The target was a bacterial protein containing a MoaD-related C-terminal domain, annotated under molybdopterin cofactor biosynthesis. Its site combined a helix, neighbouring loops and a strand edge, and the binder was a 126-residue nanobody.

Target sequence: MCYQSEEVHAIPLWLLREYLKDLGGTADDEHTVVGEGWTAKLIQLRPKEVGSLRVGQVKVAFSGRSEAISQLRTQFHKKTIRAGA

Starting nanobody: EVQLVESGGGVVQPGGSLRLSCAASGFTVSRYSLYWYRQAAGIERELIASIYPNGETFYVKSVKGRFTISRDNSENTMYLQMNSLRAEDTGLYYCAKPGYDESGGLYYYSDDYFYWGQGTLVTVSS

Predicted structure:
Amino acid sequence: MCYQSEEVHAIPLWLLREYLKDLGGTADDEHTVVGEGWTAKLIQLRPKEVGSLRVGQVKVAFSGRSEAISQLRTQFHKKTIRAGA
Amino acid sequence: EVQLVESGGGVVQPGGSLRLSCAASGFTVSRYSLYWYRQAAGIERELIASIYPNGETFYVKSVKGRFTISRDNSENTMYLQMNSLRAEDTGLYYCAKPGYDESGGLYYYSDDYFYWGQGTLVTVSS
Repeated sequence: MCYQSEEVHAIPLWLLREYLKDLGGTADDEHTVVGEGWTAKLIQLRPKEVGSLRVGQVKVAFSGRSEAISQLRTQFHKKTIRAGA
Repeated sequence: EVQLVESGGGVVQPGGSLRLSCAASGFTVSRYSLYWYRQAAGIERELIASIYPNGETFYVKSVKGRFTISRDNSENTMYLQMNSLRAEDTGLYYCAKPGYDESGGLYYYSDDYFYWGQGTLVTVSS
């Protein structure tokens, strides 16, 4: 059974990858992190214009067991809330 | 102004080694993702190696185990150590920097997506 969900962040792709690795993932390529029961794909999106700024956007697409993804996303949100600290 | 200047290319025999340098100005190499690309005649540039601010590195399959990307923050320079060179490694080698800035947990793009150097030629022939 494979569930899918996604989020978008204004955090650089390499840093999102580091967060996912800290949470038990392994990255053999730049855009895919695989952990127990989950896979996360990192997709660089076109920047979003906010006034005179172009804010970077990265999509994180999760797939796998729903319980594993739920657990992962809870811990992942703790890391992304603290981004820039 | 951001500038990247590659050097260290030359003619070598198969099995030989070369060390390429990418001297950077206008930014600090340790704060950005940096890349090496190569371009063989008649082909689009291909990414071959990456280094990130946290020290993480990635390589394409064709060079993994033979090439090593690194940087020296005191010289503001990135390197590519190329060992066990093969004829298919022949090409023009470029370093590249993304055109974004990281501030306060957000990142912003400049006018360019990537900044490129002029390239340095590597020829592997017997």

All structures and outcomes here were computed, and none was measured in a laboratory. Numbering is sequential along each chain and follows no antibody scheme.

At the start, the binder's CDR2 lay against target helix residues W14, R17, E18 and K21 and loop residues D29 and E30. CDR3 covered target A10 to P12 and formed backbone hydrogen bonds with target R54 and G56.

## Candidate 1: Y52V

The CDR2 swap Y52V greatly weakened the predicted interaction. Binder Y52 had rested against target W14, R17 and E30 and hydrogen-bonded to E30, whereas the valine variant could not be placed reliably. Valine probably lacked both the reach and the polar tip for this role. The starting nanobody remained the working design.

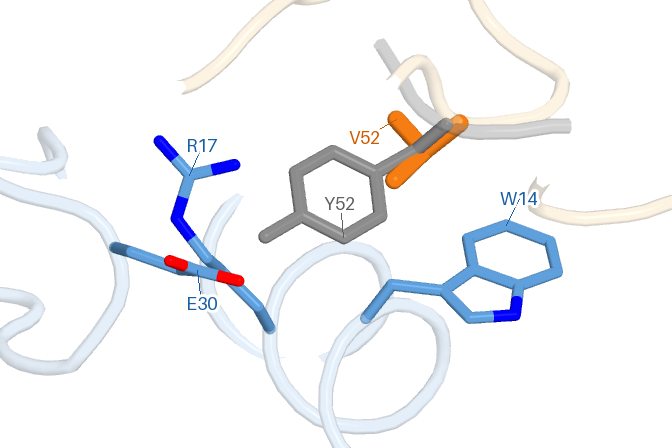
Y52V beside target W14, R17 and E30, with the old side chain gray, the new one orange and target residues blue. These views use one predicted model apiece and draw its polar contacts as dashes; the text counts only contacts that most of the models share.

## Candidate 2: N54D

The N54D variant was predicted to bind far less tightly than the working design and was dropped. In CDR2, N54 had touched target W14 and hydrogen-bonded to target E18. With aspartate, no dependable binding arrangement emerged. The swap preserved size but replaced a hydrogen-bond donor with a negative charge, which E18 would be expected to repel.

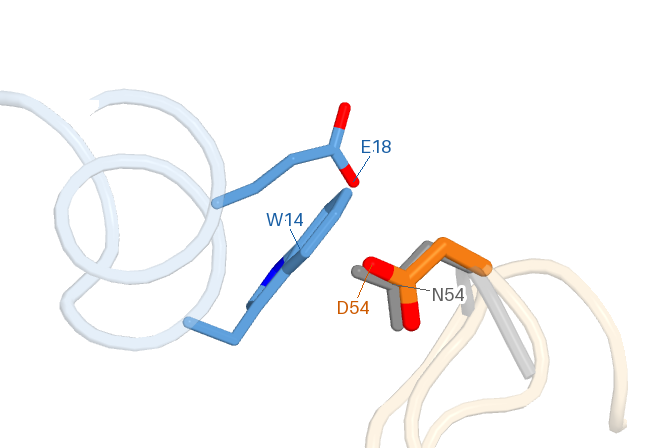
N54D laid onto the earlier design's pose, with target W14 and E18.

## Candidate 3: E102Y and Y107F

For the paired CDR3 swaps E102Y and Y107F, the predicted verdict was an improved binder. Binder E102 had hydrogen-bonded to target W14, while Y102 lay against target P12 and L15. Binder F107 kept the tyrosine's packing with target I11, P12 and G56 and its backbone bond to G56. It added target A10 but lost V58 and the hydrogen bond to Q44.

Both rings plausibly suited this largely nonpolar patch, although neither swap could be credited separately. Both entered the working design.

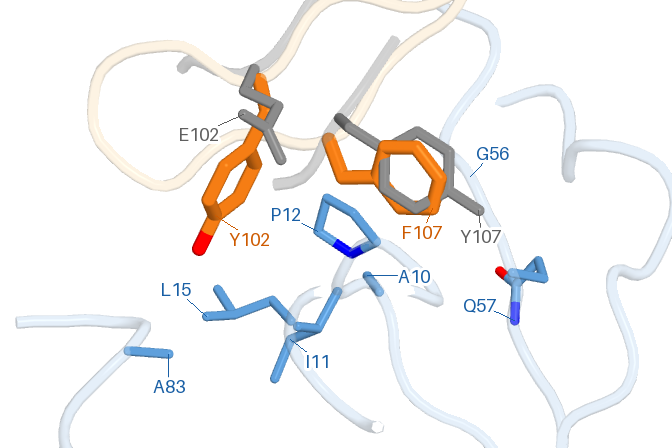
E102Y and Y107F among target A10, I11, P12, L15 and G56.

## Candidate 4: E56R

Under E56R, the modelled interface became much weaker, and the swap was discarded. In CDR2, E56 had formed salt bridges with target R17 and K21. Arginine paired instead with target E18 and D22, and the binder shifted. Binder S50 and Y52 lost their hydrogen bonds to target E30, and Y52 also lost its packing there.

New contacts from binder S33, L47 and Y52 to target W14, E30 and R17, respectively, evidently did not compensate. An acid facing the two basic residues probably helped hold CDR2 in position.

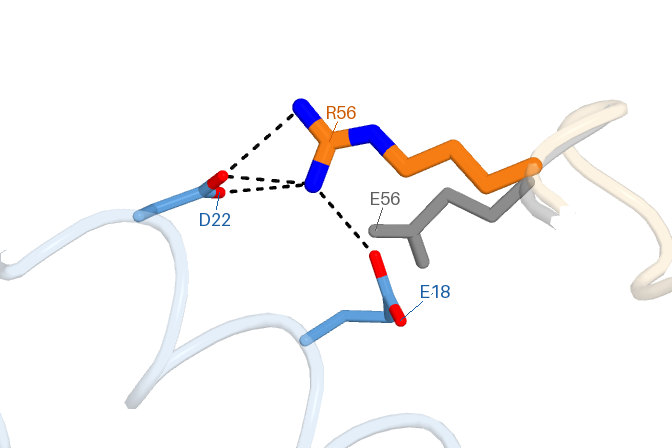
E56R with target E18 and D22, the old binder laid onto the new pose.

## Candidate 5: Y35N

The CDR1 swap Y35N left the predicted interaction about the same. Binder Y35 had only grazed target E30, and asparagine made no lasting contact. Elsewhere, binder Y102 gained a hydrogen bond to the backbone of target A83. The ring at position 35 appeared to contribute little, but with no benefit from removing it, the working design kept Y35.

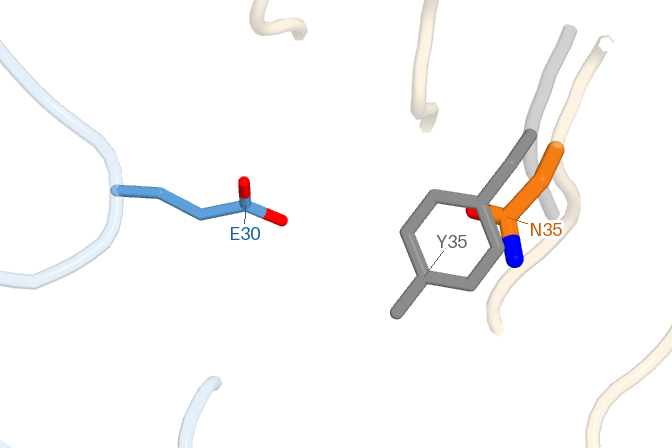
Y35N near target E30.

## Candidate 6: Y52N

The complex with the Y52N variant was computed to be far less tight than with the working design, so Y52 stayed. No trustworthy placement was found for the variant. Asparagine can donate a hydrogen bond, but it is short and has no ring to lay across target W14, R17 and E30. Taken with Y52V, this suggested that a small side chain, polar or not, could not replace the tyrosine.

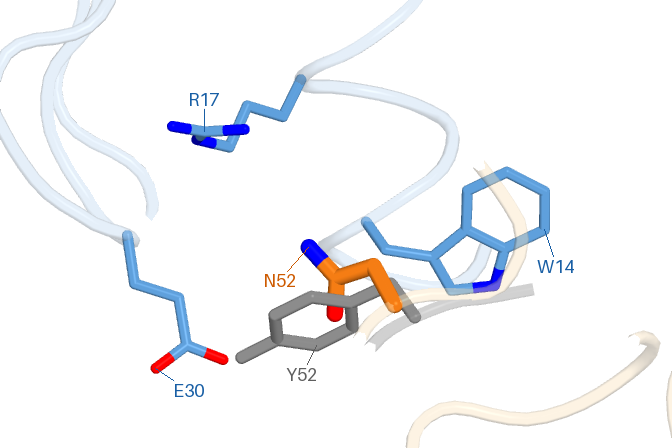
Y52N with target W14, R17 and E30.

## Candidate 7: Y108V

The Y108V variant was assessed as an improved binder in the prediction and became the working design. In CDR3, Y108 had leaned on target L53, whereas valine sat against target V55. Binder Y100 and Y113 also gained packing with target P12 and P47, respectively.

Position 108 lay between binder F107 and Y109, which paired with the target's backbone. A β-branched residue favors an extended chain, so valine may have supported that pairing.

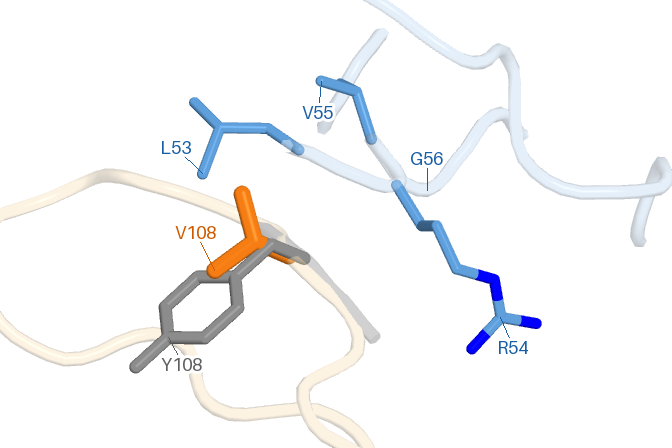
Y108V alongside target L53, R54, V55 and G56.

## Candidate 8: N54V

With N54V, the predicted interface became weaker, and the swap was not kept. Binder V54 touched target E18 but could not replace the asparagine's hydrogen bond to it, and the contact with target W14 disappeared. Binder Y100 gained a hydrogen bond to W14, and binder Y102 reached target G84. Since neither valine nor charged aspartate has a side-chain donor, both results pointed to the value of donating to E18.

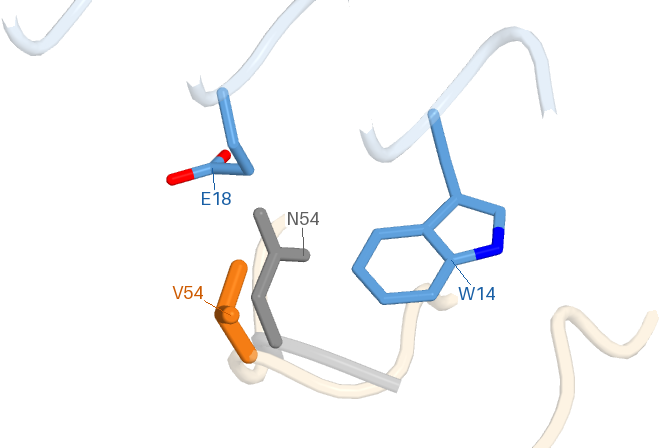
N54V with target W14 and E18.

## Candidate 9: Y102L

The effect of Y102L was to weaken the computed interaction, so the working design retained tyrosine. Binder Y102 had spanned target P12 and L15, while leucine reached only P12. A hydrophobic side chain was apparently not sufficient at this CDR3 position, perhaps because leucine covered less of the target and offered no polar group in exchange.

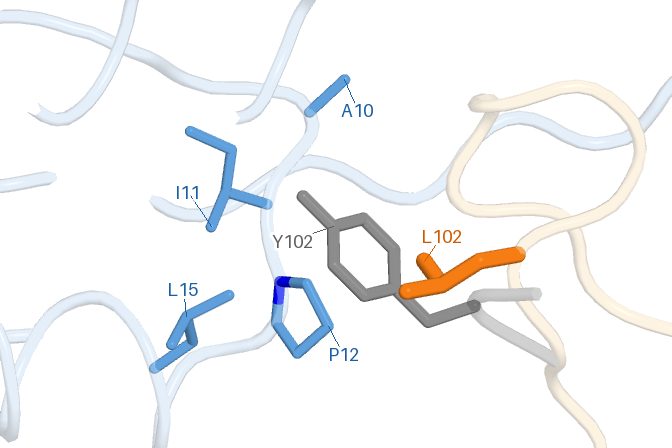
Y102L near target A10, I11, P12 and L15.

## Candidate 10: F58R

The F58R variant was expected to bind much less tightly than the working design and was set aside. In CDR2, F58 had lain against target R17, D29 and E30, but with arginine the binder's position became uncertain. Although the acidic target loop might seem to invite a positive charge, the swap removed an aromatic face and probably brought that charge close to target R17.

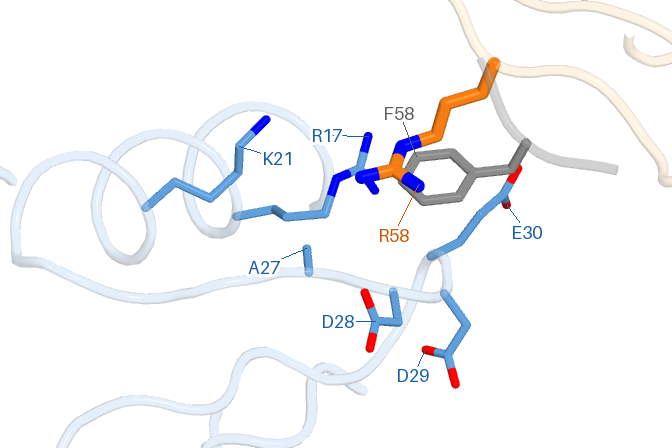
F58R with target R17, K21 and A27 to E30.

## Candidate 11: P53Y

For P53Y, the computed verdict was a severely impaired binder, and proline was retained. Both residues touched target W14 from CDR2, but the surrounding interface rearranged. Binder S50 and Y52 lost their hydrogen bonds to target E30, and Y52 exchanged its packing against target R17 for a hydrogen bond. Binder Y37 and L47 met E30 instead. The compact, rigid proline may have maintained the loop shape that its neighbours needed.

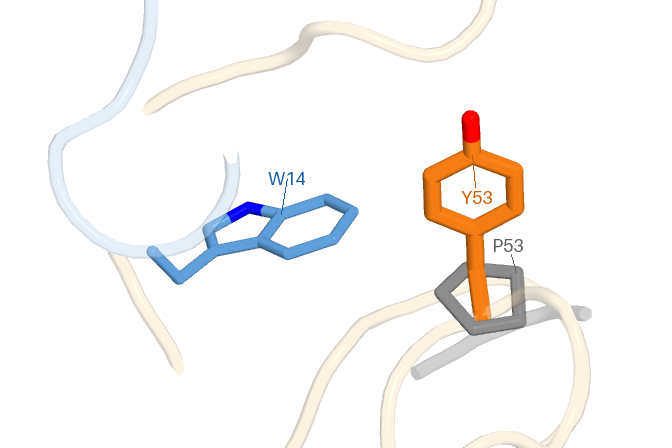
P53Y with target W14, the old binder laid onto the new pose.

## Candidate 12: F58H

Under F58H, the interface became weaker in the prediction, and the working design was unchanged. Binder H58 kept contact with target E30 but lost the phenylalanine's contacts with R17 and D29. The penalty was milder than with arginine, suggesting that a smaller, more polar aromatic ring could fill part of the role.

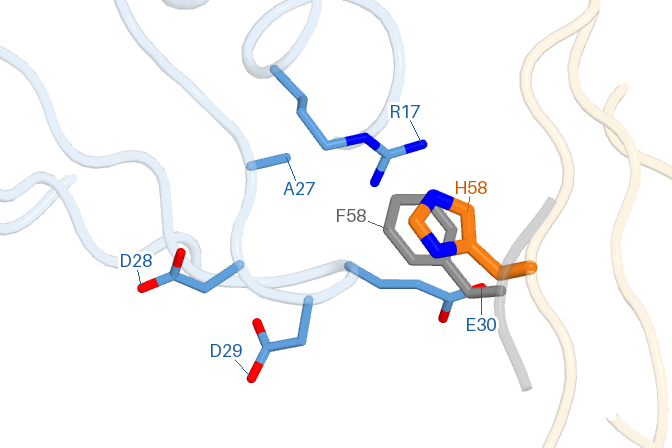
F58H with target R17 and A27 to E30.

## Candidate 13: G99P

The CDR3 swap G99P strengthened the predicted interaction and was carried forward. Neither glycine nor proline made a sustained contact with the target. Further along the loop, binder D112 gained a salt bridge with target R54, while binder Y100 and Y113 lost their packing with target P12 and P47. Proline may have restricted CDR3 to a favorable shape, although the contacts alone did not establish the cause.

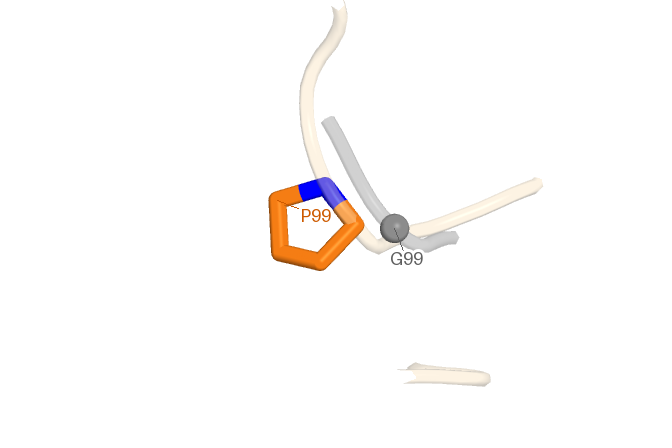
G99P in the binder, with no target residue close enough to be drawn.

## Candidate 14: F58I

The F58I variant was modelled as binding far less tightly than the working design and was not adopted. By this stage, binder F58 contacted target R17 and the loop from A27 to E30. With isoleucine, no convincing complex was obtained. Isoleucine is hydrophobic but branched, which suggested that this surface called for the flat shape of a ring.

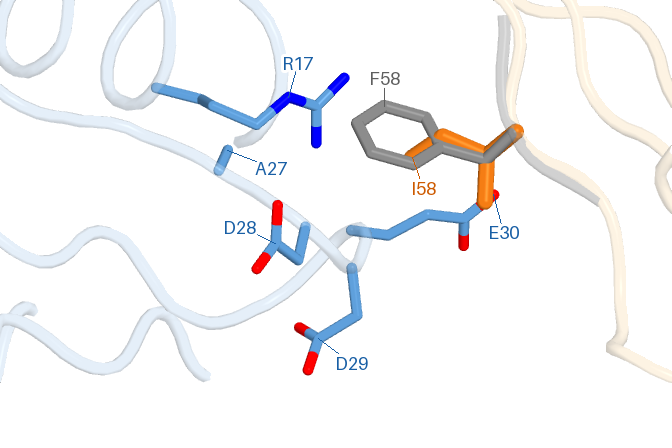
F58I laid onto the earlier design's pose, with target R17 and A27 to E30.

## Candidate 15: Y102E

The reversion Y102E gave a roughly equivalent binder in the prediction, and the working design kept Y102. The tyrosine had covered target P12 and L15 and hydrogen-bonded to the backbone of target A83. Glutamate touched P12 and W14, with a backbone hydrogen bond to W14. Binder Y100 also gained contact with target Q44, and binder F107 with target Q57 and V58.

These contacts may have offset the loss of the ring in a way that leucine had not. The result hinted that Y107F mattered more in candidate 3, but CDR3 had since changed, leaving the question open.

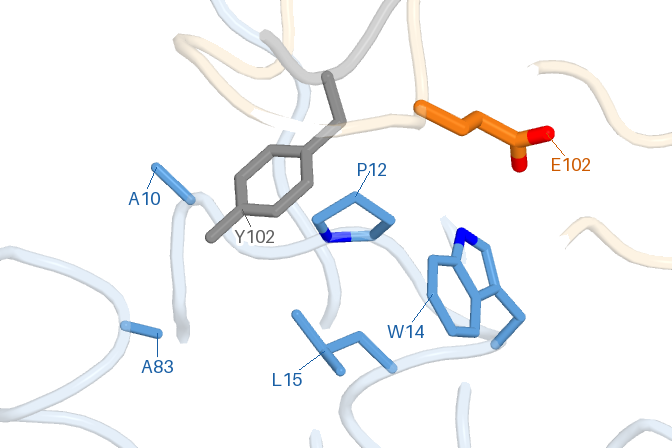
Y102E among target A10, P12, W14, L15 and A83.

## Candidate 16: F58T and V108A

With F58T in CDR2 and V108A in CDR3, the computed interface became much weaker, and neither swap was kept. The variant had no well-defined position on the target. Binder F58 had contacted target R17 and A27 to E30, whereas V108 had only brushed target R54, V55 and G56. Loss of the ring was the likelier cause, given the other swaps at position 58, but a contribution from V108A could not be excluded.

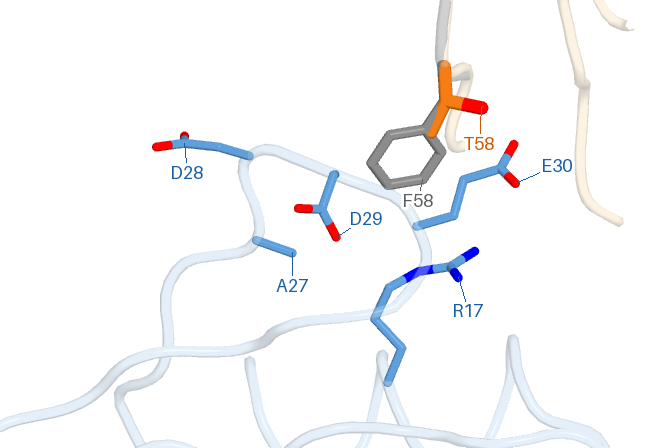
F58T laid onto the earlier design's pose, with target R17 and A27 to E30.

## The final design

The best design was candidate 13, carrying G99P, E102Y, Y107F and Y108V, all in CDR3. It was predicted to bind far better than the starting nanobody, and its interface was modelled with confidence.

Final sequence: EVQLVESGGGVVQPGGSLRLSCAASGFTVSRYSLYWYRQAAGIERELIASIYPNGETFYVKSVKGRFTISRDNSENTMYLQMNSLRAEDTGLYYCAKPPYDYSGGLFVYSDDYFYWGQGTLVTVSS

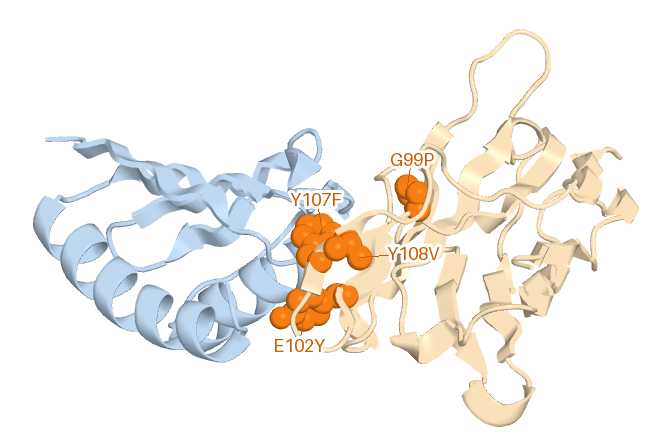
The final complex, with the target pale blue, the binder pale orange and side chains that differ from the start as orange spheres.

## What the predictions favored

In the binder's CDR2, the predictions favored tyrosine at 52 against target W14, R17 and E30, proline at 53, a hydrogen-bond donor such as asparagine at 54 for target E18, an acid at 56 for target R17 and K21, and phenylalanine at 58 against target R17 and the acidic loop.

In CDR3, they favored proline at 99 and valine over tyrosine at 108, with aromatic residues at 107 and 109 whose backbones paired with target G56 and R54. Binder position 102 accepted tyrosine or glutamate, and binder D112 supplied a salt bridge to target R54.

The binder changes they disfavored were small side chains at 52, tyrosine at 53, loss of the donor at 54, charge reversal at 56, leucine at 102, and every tested replacement of F58, especially those without an aromatic ring.